# Mutational analysis of a minibinder against protein-L-isoaspartate O-methyltransferase 1

The target is bacterial protein-L-isoaspartate O-methyltransferase 1.

Target sequence: MTLSEADARNLALRALDRLGGPQAVYRSPRHPFSPTGMRVFTLDDVEIRIRYGEISSPAVIELAGYVFEIREDELILLFRPPSP

Starting binder sequence: MSTMEKYESWRRELKALLREARRKGEKEAAEKARHAVLVVEIFMDLLRADPANEKYFPGLSRFYNEVARAVRRLL

A model of the two together, with the target as the first chain:
Amino acid sequence: MTLSEADARNLALRALDRLGGPQAVYRSPRHPFSPTGMRVFTLDDVEIRIRYGEISSPAVIELAGYVFEIREDELILLFRPPSP
Amino acid sequence: MSTMEKYESWRRELKALLREARRKGEKEAAEKARHAVLVVEIFMDLLRADPANEKYFPGLSRFYNEVARAVRRLL
Repeated sequence: MTLSEADARNLALRALDRLGGPQAVYRSPRHPFSPTGMRVFTLDDVEIRIRYGEISSPAVIELAGYVFEIREDELILLFRPPSP
Repeated sequence: MSTMEKYESWRRELKALLREARRKGEKEAAEKARHAVLVVEIFMDLLRADPANEKYFPGLSRFYNEVARAVRRLL
């Protein structure tokens, strides 16, 4: 199934909400024991991959070929899968 | 050269462009290069997890070439 950018963004926000919000995917003074590395899970039959962030390395989410950088207050689109 | 070796080469080139852009104070070039490094790195992770993710290679190849060209024009 091909997702629109809006649908992909909404799914990414839901995935982040499931994990506790965008701050929960970063290791920071507020979240000093947050995991590092990669988390993979499925939401609405879409495989979602999140690379946890650190001070010098932003968190990234990939789903259906879309890649977003996760910031505290927004998702920044970095890559859109090619159109059919 | 394997797809992973191509991605590794692109990552190295993009990081070199990022360093140059930062050294020259070219903020737009640096941001473009930084975003591209993140994209290449996540697709390297995808490919490691499942070889079927090689399907993104043509789109990622086009993406890499466009970004590298755009960054070099800004420098």

All structures and effects described here are computed from a structural model, and although plausible, none has been verified by measurement.

## Binder helix 2 near target Pro58, Glu69 and Arg71

The first mutant combines L38S and N53Y and is predicted to strengthen binding relative to the starting binder. Leu38, on helix 2, rests against target Pro58, Val60 and Leu78, whereas serine only grazes the latter two. On helix 3, Asn53 has no stable partner, while tyrosine just reaches target Glu47 and Glu62. These light contacts do not readily explain the gain. Both mutations are carried into the reference, the best design so far, on which each new mutant is built and against which it is judged.

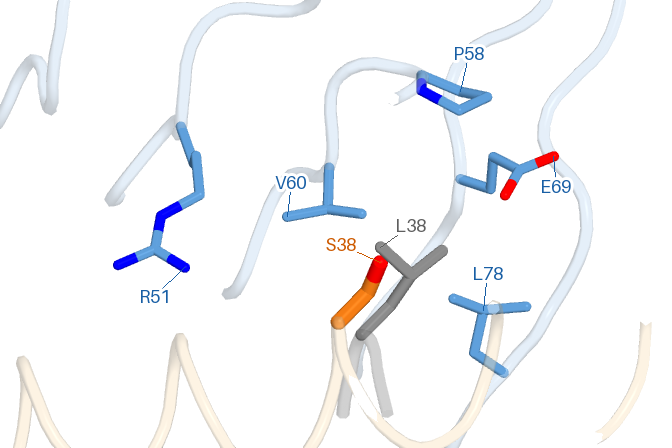
L38S near target Pro58, Val60 and Leu78, with the old side chain in gray, the new one in orange and target residues in blue. Each close-up shows one of several predicted models, with close polar atoms joined by dashes; the text follows the consensus of the predictions, so the two can differ.

R34K is predicted to weaken binding greatly. Arg34 lies against target Pro58 and forms a salt bridge with target Glu69, despite the nearby positive charge of target Arg71. Lysine holds no lasting contact, and binder Ile42 also loses target Met38. Since the charge is conserved, the reach and forked guanidinium group of arginine probably matter here.

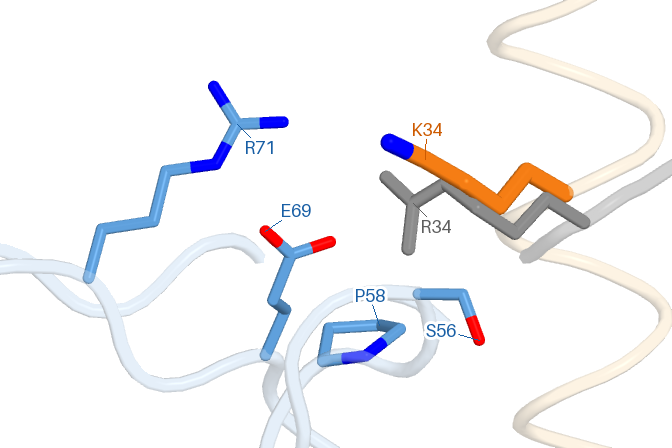
R34K beside target Pro58, Glu69 and Arg71.

The reversion S38L is predicted to strengthen binding and becomes the reference. Leucine replaces the marginal contacts of serine with packing against target Pro58, Val60, Glu69 and Leu78, as suits a largely nonpolar patch. Binder Tyr53 now lies against target Glu62 and hydrogen-bonds to it, although binder Asp50 approaches the like charge of target Glu47. This reference differs from the start only by N53Y, which implies that tyrosine supplied the earlier gain in spite of the serine.

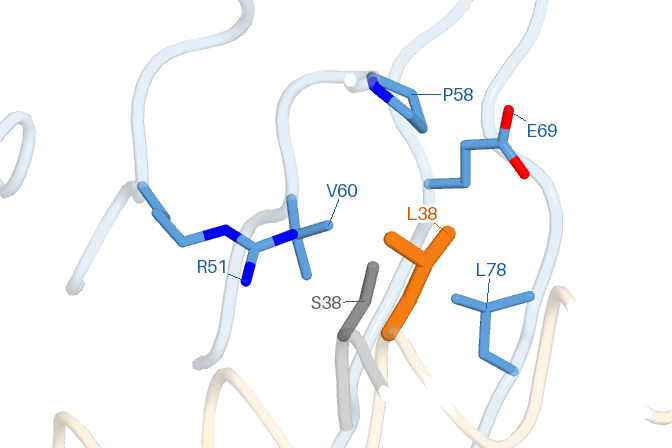
S38L among target Pro58, Val60, Glu69 and Leu78.

With E31P, binding is predicted to weaken. The salt bridge from Glu31 to target Arg71 disappears, and binder Leu38 loses target Val60 and Glu69. Proline lacks the backbone hydrogen-bond donor that a helix normally uses, so distortion of helix 2 may matter more than the missing charge.

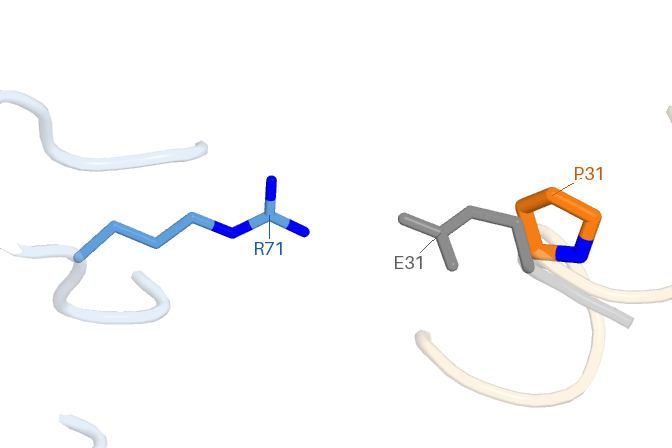
E31P opposite target Arg71.

## Helices 2 and 3 across the target's strands

Together, Y53E and F63Y leave predicted binding about the same, and neither is adopted. Tyr53 contacts and hydrogen-bonds to target Arg49 and Glu62; glutamate instead forms a salt bridge with that arginine, plausibly exchanging one useful polar interaction for another. At binder position 63, either aromatic ring sits against target Phe79.

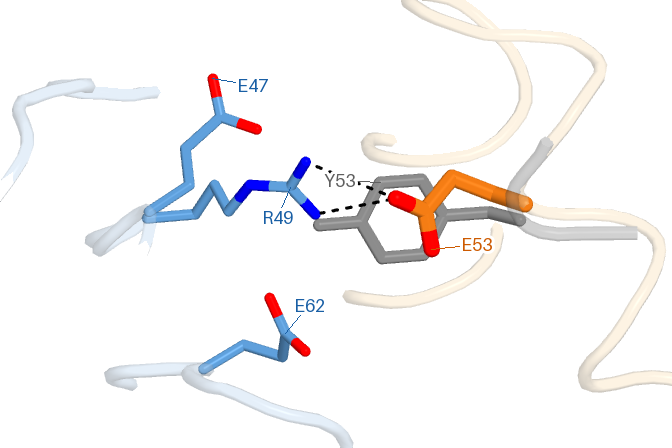
Y53E with target Glu47, Arg49 and Glu62.

The triple mutant E31R, G59N and L60T is predicted to weaken binding severely. In the reference, Glu31 pairs with target Arg71, while Leu60 leans on target Phe79 and Gly59 skims it. The mutant cannot be placed reliably on the target, so its contacts are unknown. Repulsion between arginines and a more polar surface facing the phenylalanine are both possible causes.

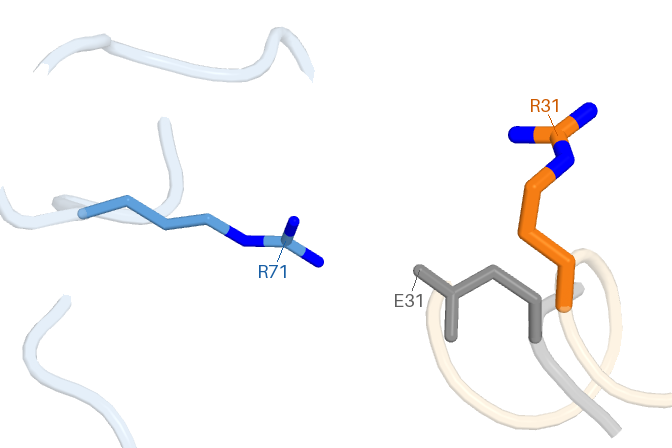
E31R and target Arg71.

R34H is predicted to weaken binding. Histidine reaches target Pro58 but does not reproduce the salt bridge to target Glu69. Packing is also lost between binder Leu38 and target Glu69, and between binder Tyr53 and target Glu62. As with lysine, the loss of arginine's salt bridge is a likely cause.

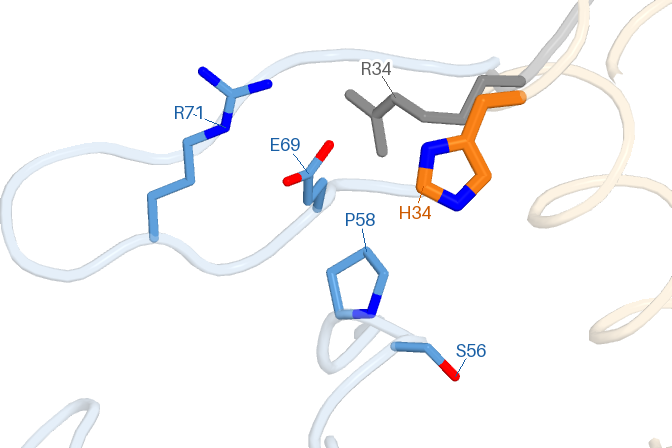
R34H near target Pro58, Glu69 and Arg71.

Combining Y56S with G59I also weakens predicted binding. Tyr56 rests on target Gly65 and hydrogen-bonds to its backbone, and the short serine keeps neither interaction. Ile59 meets target Phe79 and Pro82, where glycine only brushed the former, but binder Leu60 loses its own contact with that ring. The added bulk apparently fails to make up for these losses.

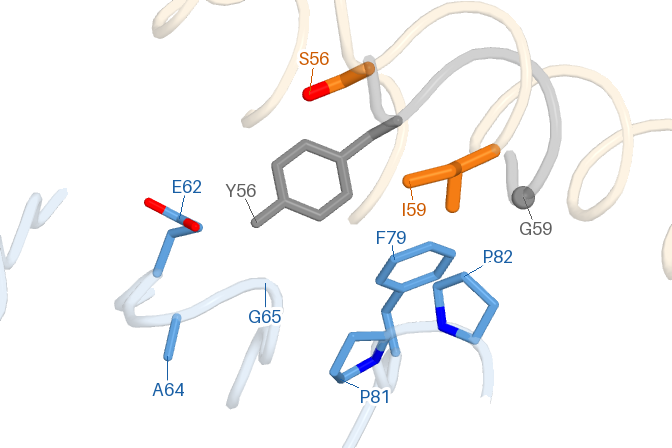
Y56S and G59I with target Gly65, Phe79 and Pro82.

A large loss of binding is predicted for E41Q with F43M. Neutral Gln41 gives up the salt bridge to target Arg51, making only faint contact with it and with target Ser57. Phe43 spans target Val67 and Phe79, whereas the more flexible methionine retains only the latter. Either loss could be responsible, and a new hydrogen bond from binder Tyr56 to target Glu62 does not compensate.

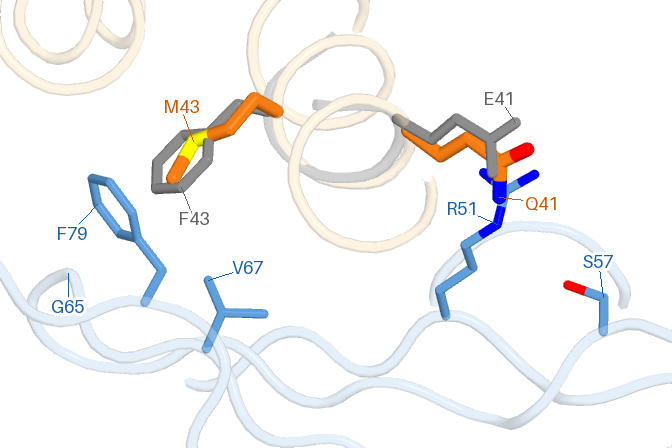
F43M and E41Q with target Arg51, Ser57, Val67 and Phe79.

E41S, F43L and Y53A together are predicted to weaken binding sharply, and the model finds no dependable arrangement of the complex. The mutations remove the charge paired with target Arg51, the ring against target Val67 and Phe79, and the tyrosine bonded to target Arg49 and Glu62. Their separate costs cannot be resolved.

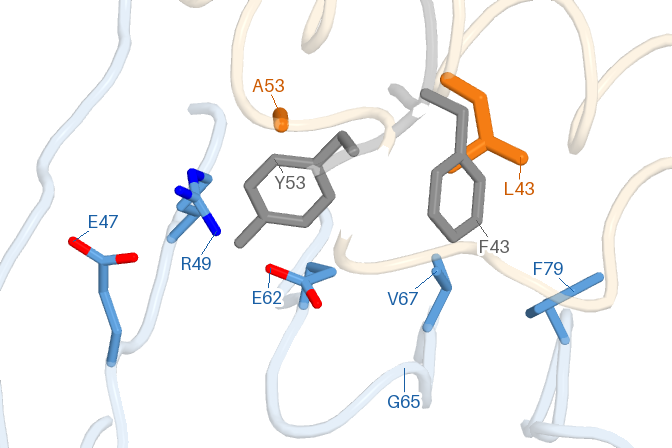
Y53A and F43L with target Arg49, Glu62, Val67 and Phe79.

The mutant carrying R34H, Y56F and F63Y is predicted to bind more weakly. His34 again contacts target Pro58 without the salt bridge to target Glu69. Phe56 stays on target Gly65 but has no hydroxyl to bond with its backbone, and Tyr63 keeps target Phe79. Among other shifts, binder His35 gains a hydrogen bond to target Glu69, while binder Tyr53 loses its bond to target Glu62. Because R34H is unfavorable alone, the other two mutations need not be costly.

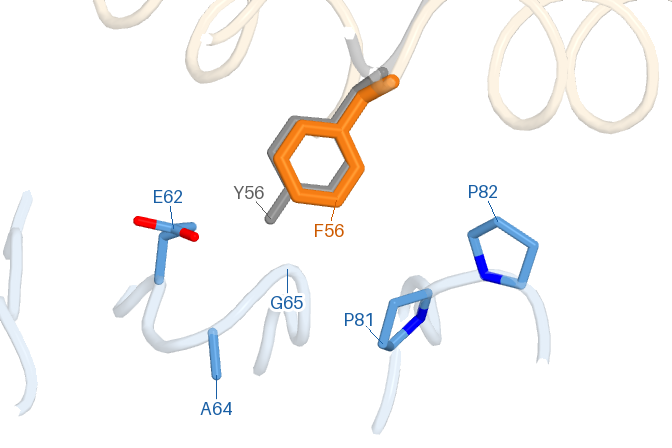
Y56F beside target Ala64, Gly65 and Pro81.

For I42V, L46E and L60A, predicted binding falls steeply, and no trustworthy binding geometry emerges. In the reference, Ile42 covers target Val60 and Val67, Leu46 lies along target Arg49 and Glu62, and Leu60 meets target Phe79. Valine and alanine probably leave nonpolar surface uncovered, while Glu46 could place a partly buried charge beside the target's glutamate.

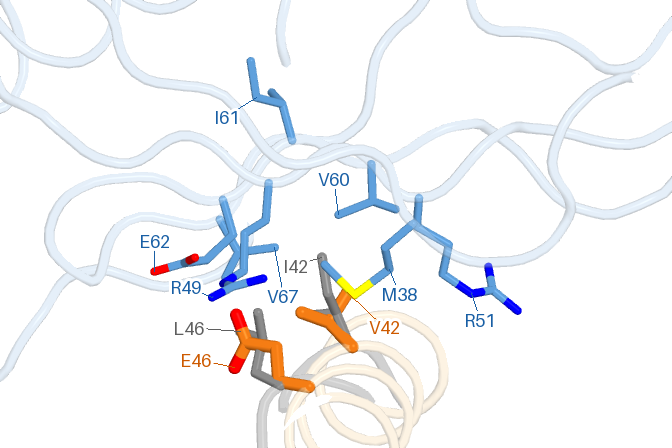
I42V and L46E with target Arg49, Val60, Glu62 and Val67.

E31V with F63L makes no appreciable difference to predicted binding, so the reference stands. Valine forfeits the salt bridge to target Arg71, and Leu63 has less contact with target Phe79 than the aromatic ring did. Binder Tyr56 gains target Pro82 but loses its backbone hydrogen bond to target Gly65. These interactions appear dispensable in this setting, which supports a backbone explanation for the effect of E31P.

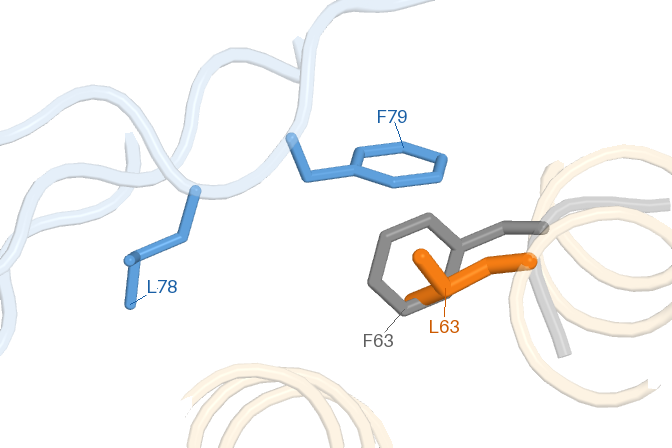
F63L next to target Leu78 and Phe79.

Enlarging three side chains through V39L, Y56W and L60F is predicted to weaken binding substantially. Leu39 adds target Val67 to valine's partners, target Leu78 and Phe79. Trp56 spreads over target Ala64, Gly65 and Pro81, without tyrosine's hydrogen bond. However, Phe60 keeps only a glancing contact with target Phe79, binder Ile42 loses target Val67, and binder Asp45 loses target Met38. The larger residues may prevent the helices from seating properly.

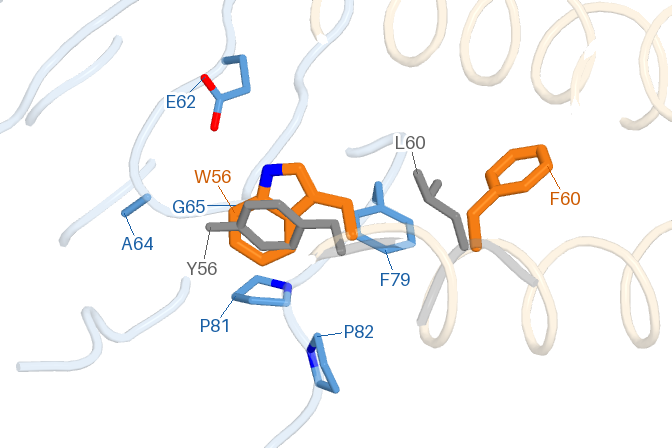
Y56W and L60F with target Ala64, Gly65, Phe79 and Pro81.

R34K paired with F43Y is predicted to weaken binding drastically, leaving the binder's placement uncertain. The original residues provide the salt bridge to target Glu69 and the packing against target Val67 and Phe79. A hydroxyl might be unwelcome on that nonpolar patch, but R34K alone already causes a large loss, so little can be inferred about Tyr43.

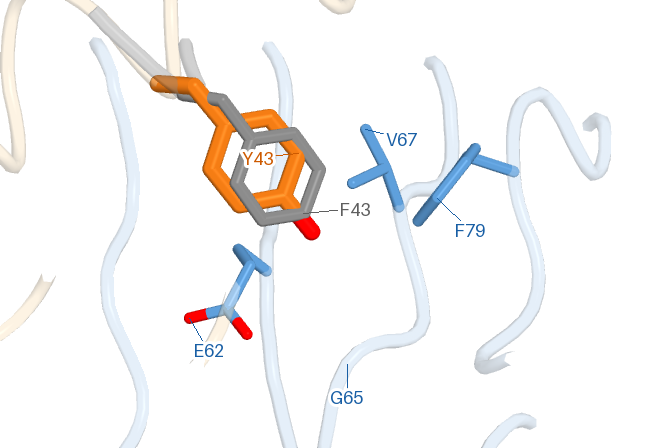
F43Y near target Gly65, Val67 and Phe79.

## The end of helix 2 and the target loop from Ser34 to Met38

H35R, A49E and A52K are together predicted to strengthen binding, and all three enter the reference. Binder Ala49 only brushes target Arg49. Glutamate forms a salt bridge with it, fits against target Pro35 and Thr36, and hydrogen-bonds to target Ser34 and Thr36, including the threonine's backbone. Binder Asp45 also gains target Thr36, while binder Leu38 loses target Glu69.

Binder Arg35 keeps histidine's contact with target Leu78 but sits near the like charge of target Arg71, and position 52 engages the target neither before nor after. Glu49 is the likeliest source of the gain, since a carboxylate suits this cluster of hydrogen-bond donors, although no mutant isolates it.

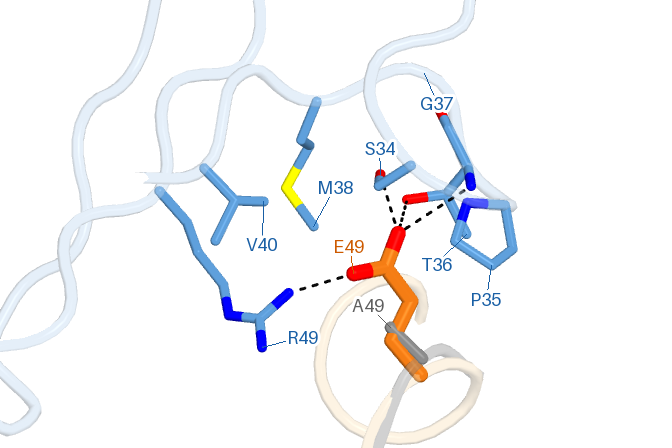
A49E with target Ser34, Pro35, Thr36 and Arg49.

Against this reference, D45N with Y53A is predicted to weaken binding. Asn45 retains target Met38 but not Thr36, and alanine loses tyrosine's packing and hydrogen bond with target Glu62. Neighboring contacts loosen too: binder Leu46 parts from target Met38 and Glu62, and binder Glu49 loses its bond to target Ser34. The result agrees with the earlier benefit of Tyr53, though D45N may contribute.

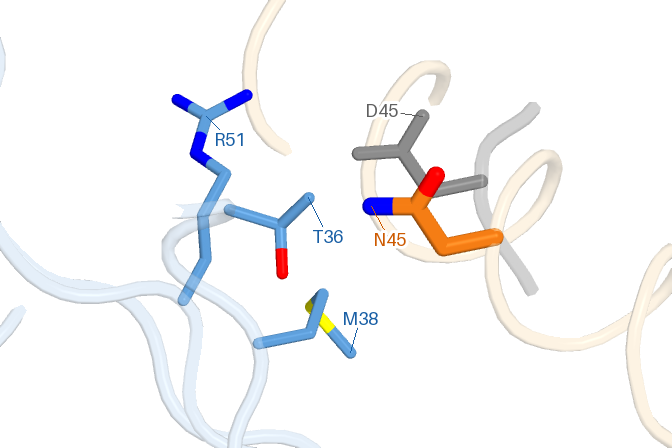
D45N beside target Thr36, Met38 and Arg51.

The single mutation L46F is predicted to weaken binding greatly. Phenylalanine has the same partners as leucine, target Met38, Arg49 and Glu62, but binder Asp45 loses target Thr36, and binder Glu49 loses target Ser34 and Pro35. New salt bridges, from binder Asp45 to target Arg51 and from binder Asp50 to target Arg49, do not offset this. The bulkier ring probably disturbs the fit against the loop.

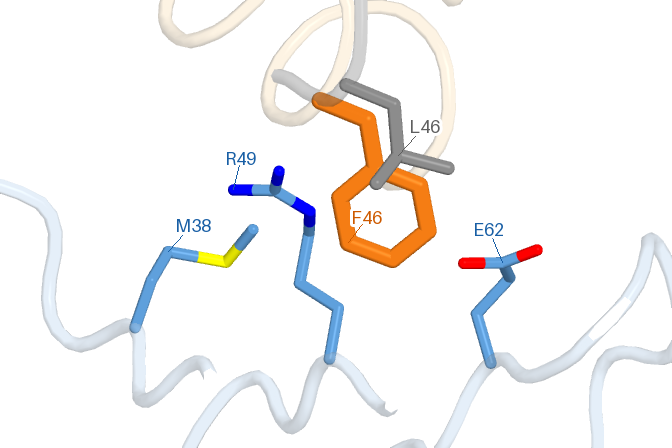
L46F among target Met38, Arg49 and Glu62.

Much weaker binding is also predicted for E31A, F43L and D45N. Ala31 lacks the salt bridge to target Arg71, Leu43 keeps target Phe79 but loses Val67, and Asn45 preserves target Thr36 and Met38. Elsewhere, binder Arg35 pairs with target Glu69, while binder Leu46 loses target Met38 and binder Tyr53 loses its bond to target Glu62. Given the apparent tolerance for valine at position 31, F43L is a plausible main cause, but it is not tested alone.

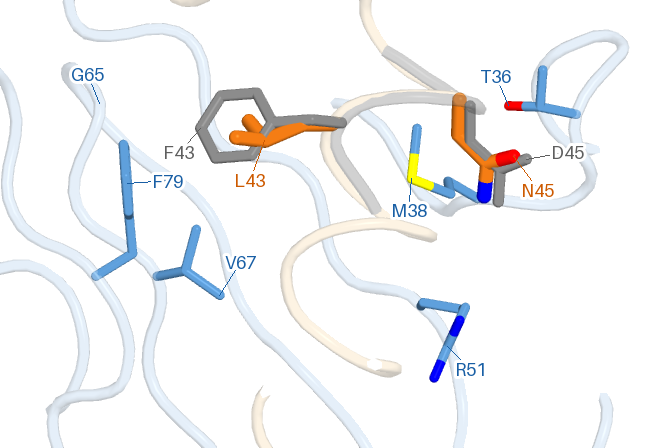
D45N and F43L with target Thr36, Met38, Val67 and Phe79.

## The interface as a whole

The best design carries H35R, A49E, A52K and N53Y. It is predicted to bind far more strongly than the starting binder, and its interface is modelled with confidence.

Final binder sequence: MSTMEKYESWRRELKALLREARRKGEKEAAEKARRAVLVVEIFMDLLREDPKYEKYFPGLSRFYNEVARAVRRLL

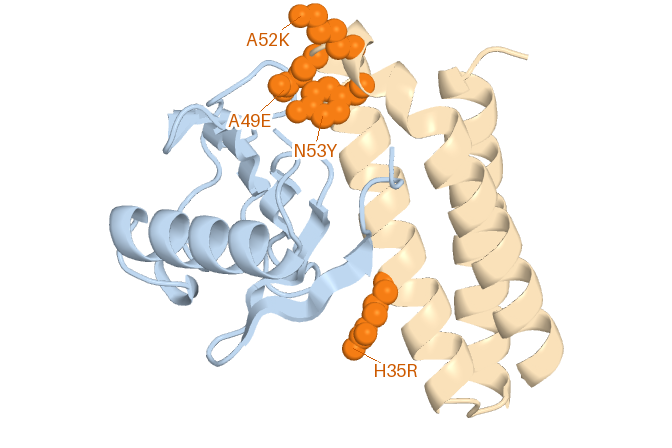
The final complex, with the target in pale blue, the binder in pale orange and side chains that differ from the start as orange spheres.

The predictions favor a closely fitted hydrophobic center. Binder Leu38, Val39, Ile42, Phe43 and Leu60 cover target Pro58, Val60, Val67, Leu78 and Phe79, while binder Leu46 fits beside target Met38, Arg49 and Glu62. Single mutations support leucine at positions 38 and 46. Every mutant that replaces Phe43 fares much worse, although each also carries other mutations.

Around this center, the model favors polar side chains long enough to reach their partners. The clearest cases are arginine at binder position 34 for target Glu69, and tyrosine at 53 for target Glu62, with a glutamate paired to target Arg49 as a possible alternative. Combined mutants also point to glutamate at 41 for target Arg51, glutamate at 49 for target Ser34, Thr36 and Arg49, and tyrosine at 56 against target Gly65. Binder positions 31 and 63 appear more tolerant.

The predictions disfavor proline at position 31, lysine or histidine in place of Arg34, smaller or more polar residues in the hydrophobic center, and extra bulk at position 46 or jointly at 39, 56 and 60. On this target, a new contact seems to help only when the existing fit is largely preserved.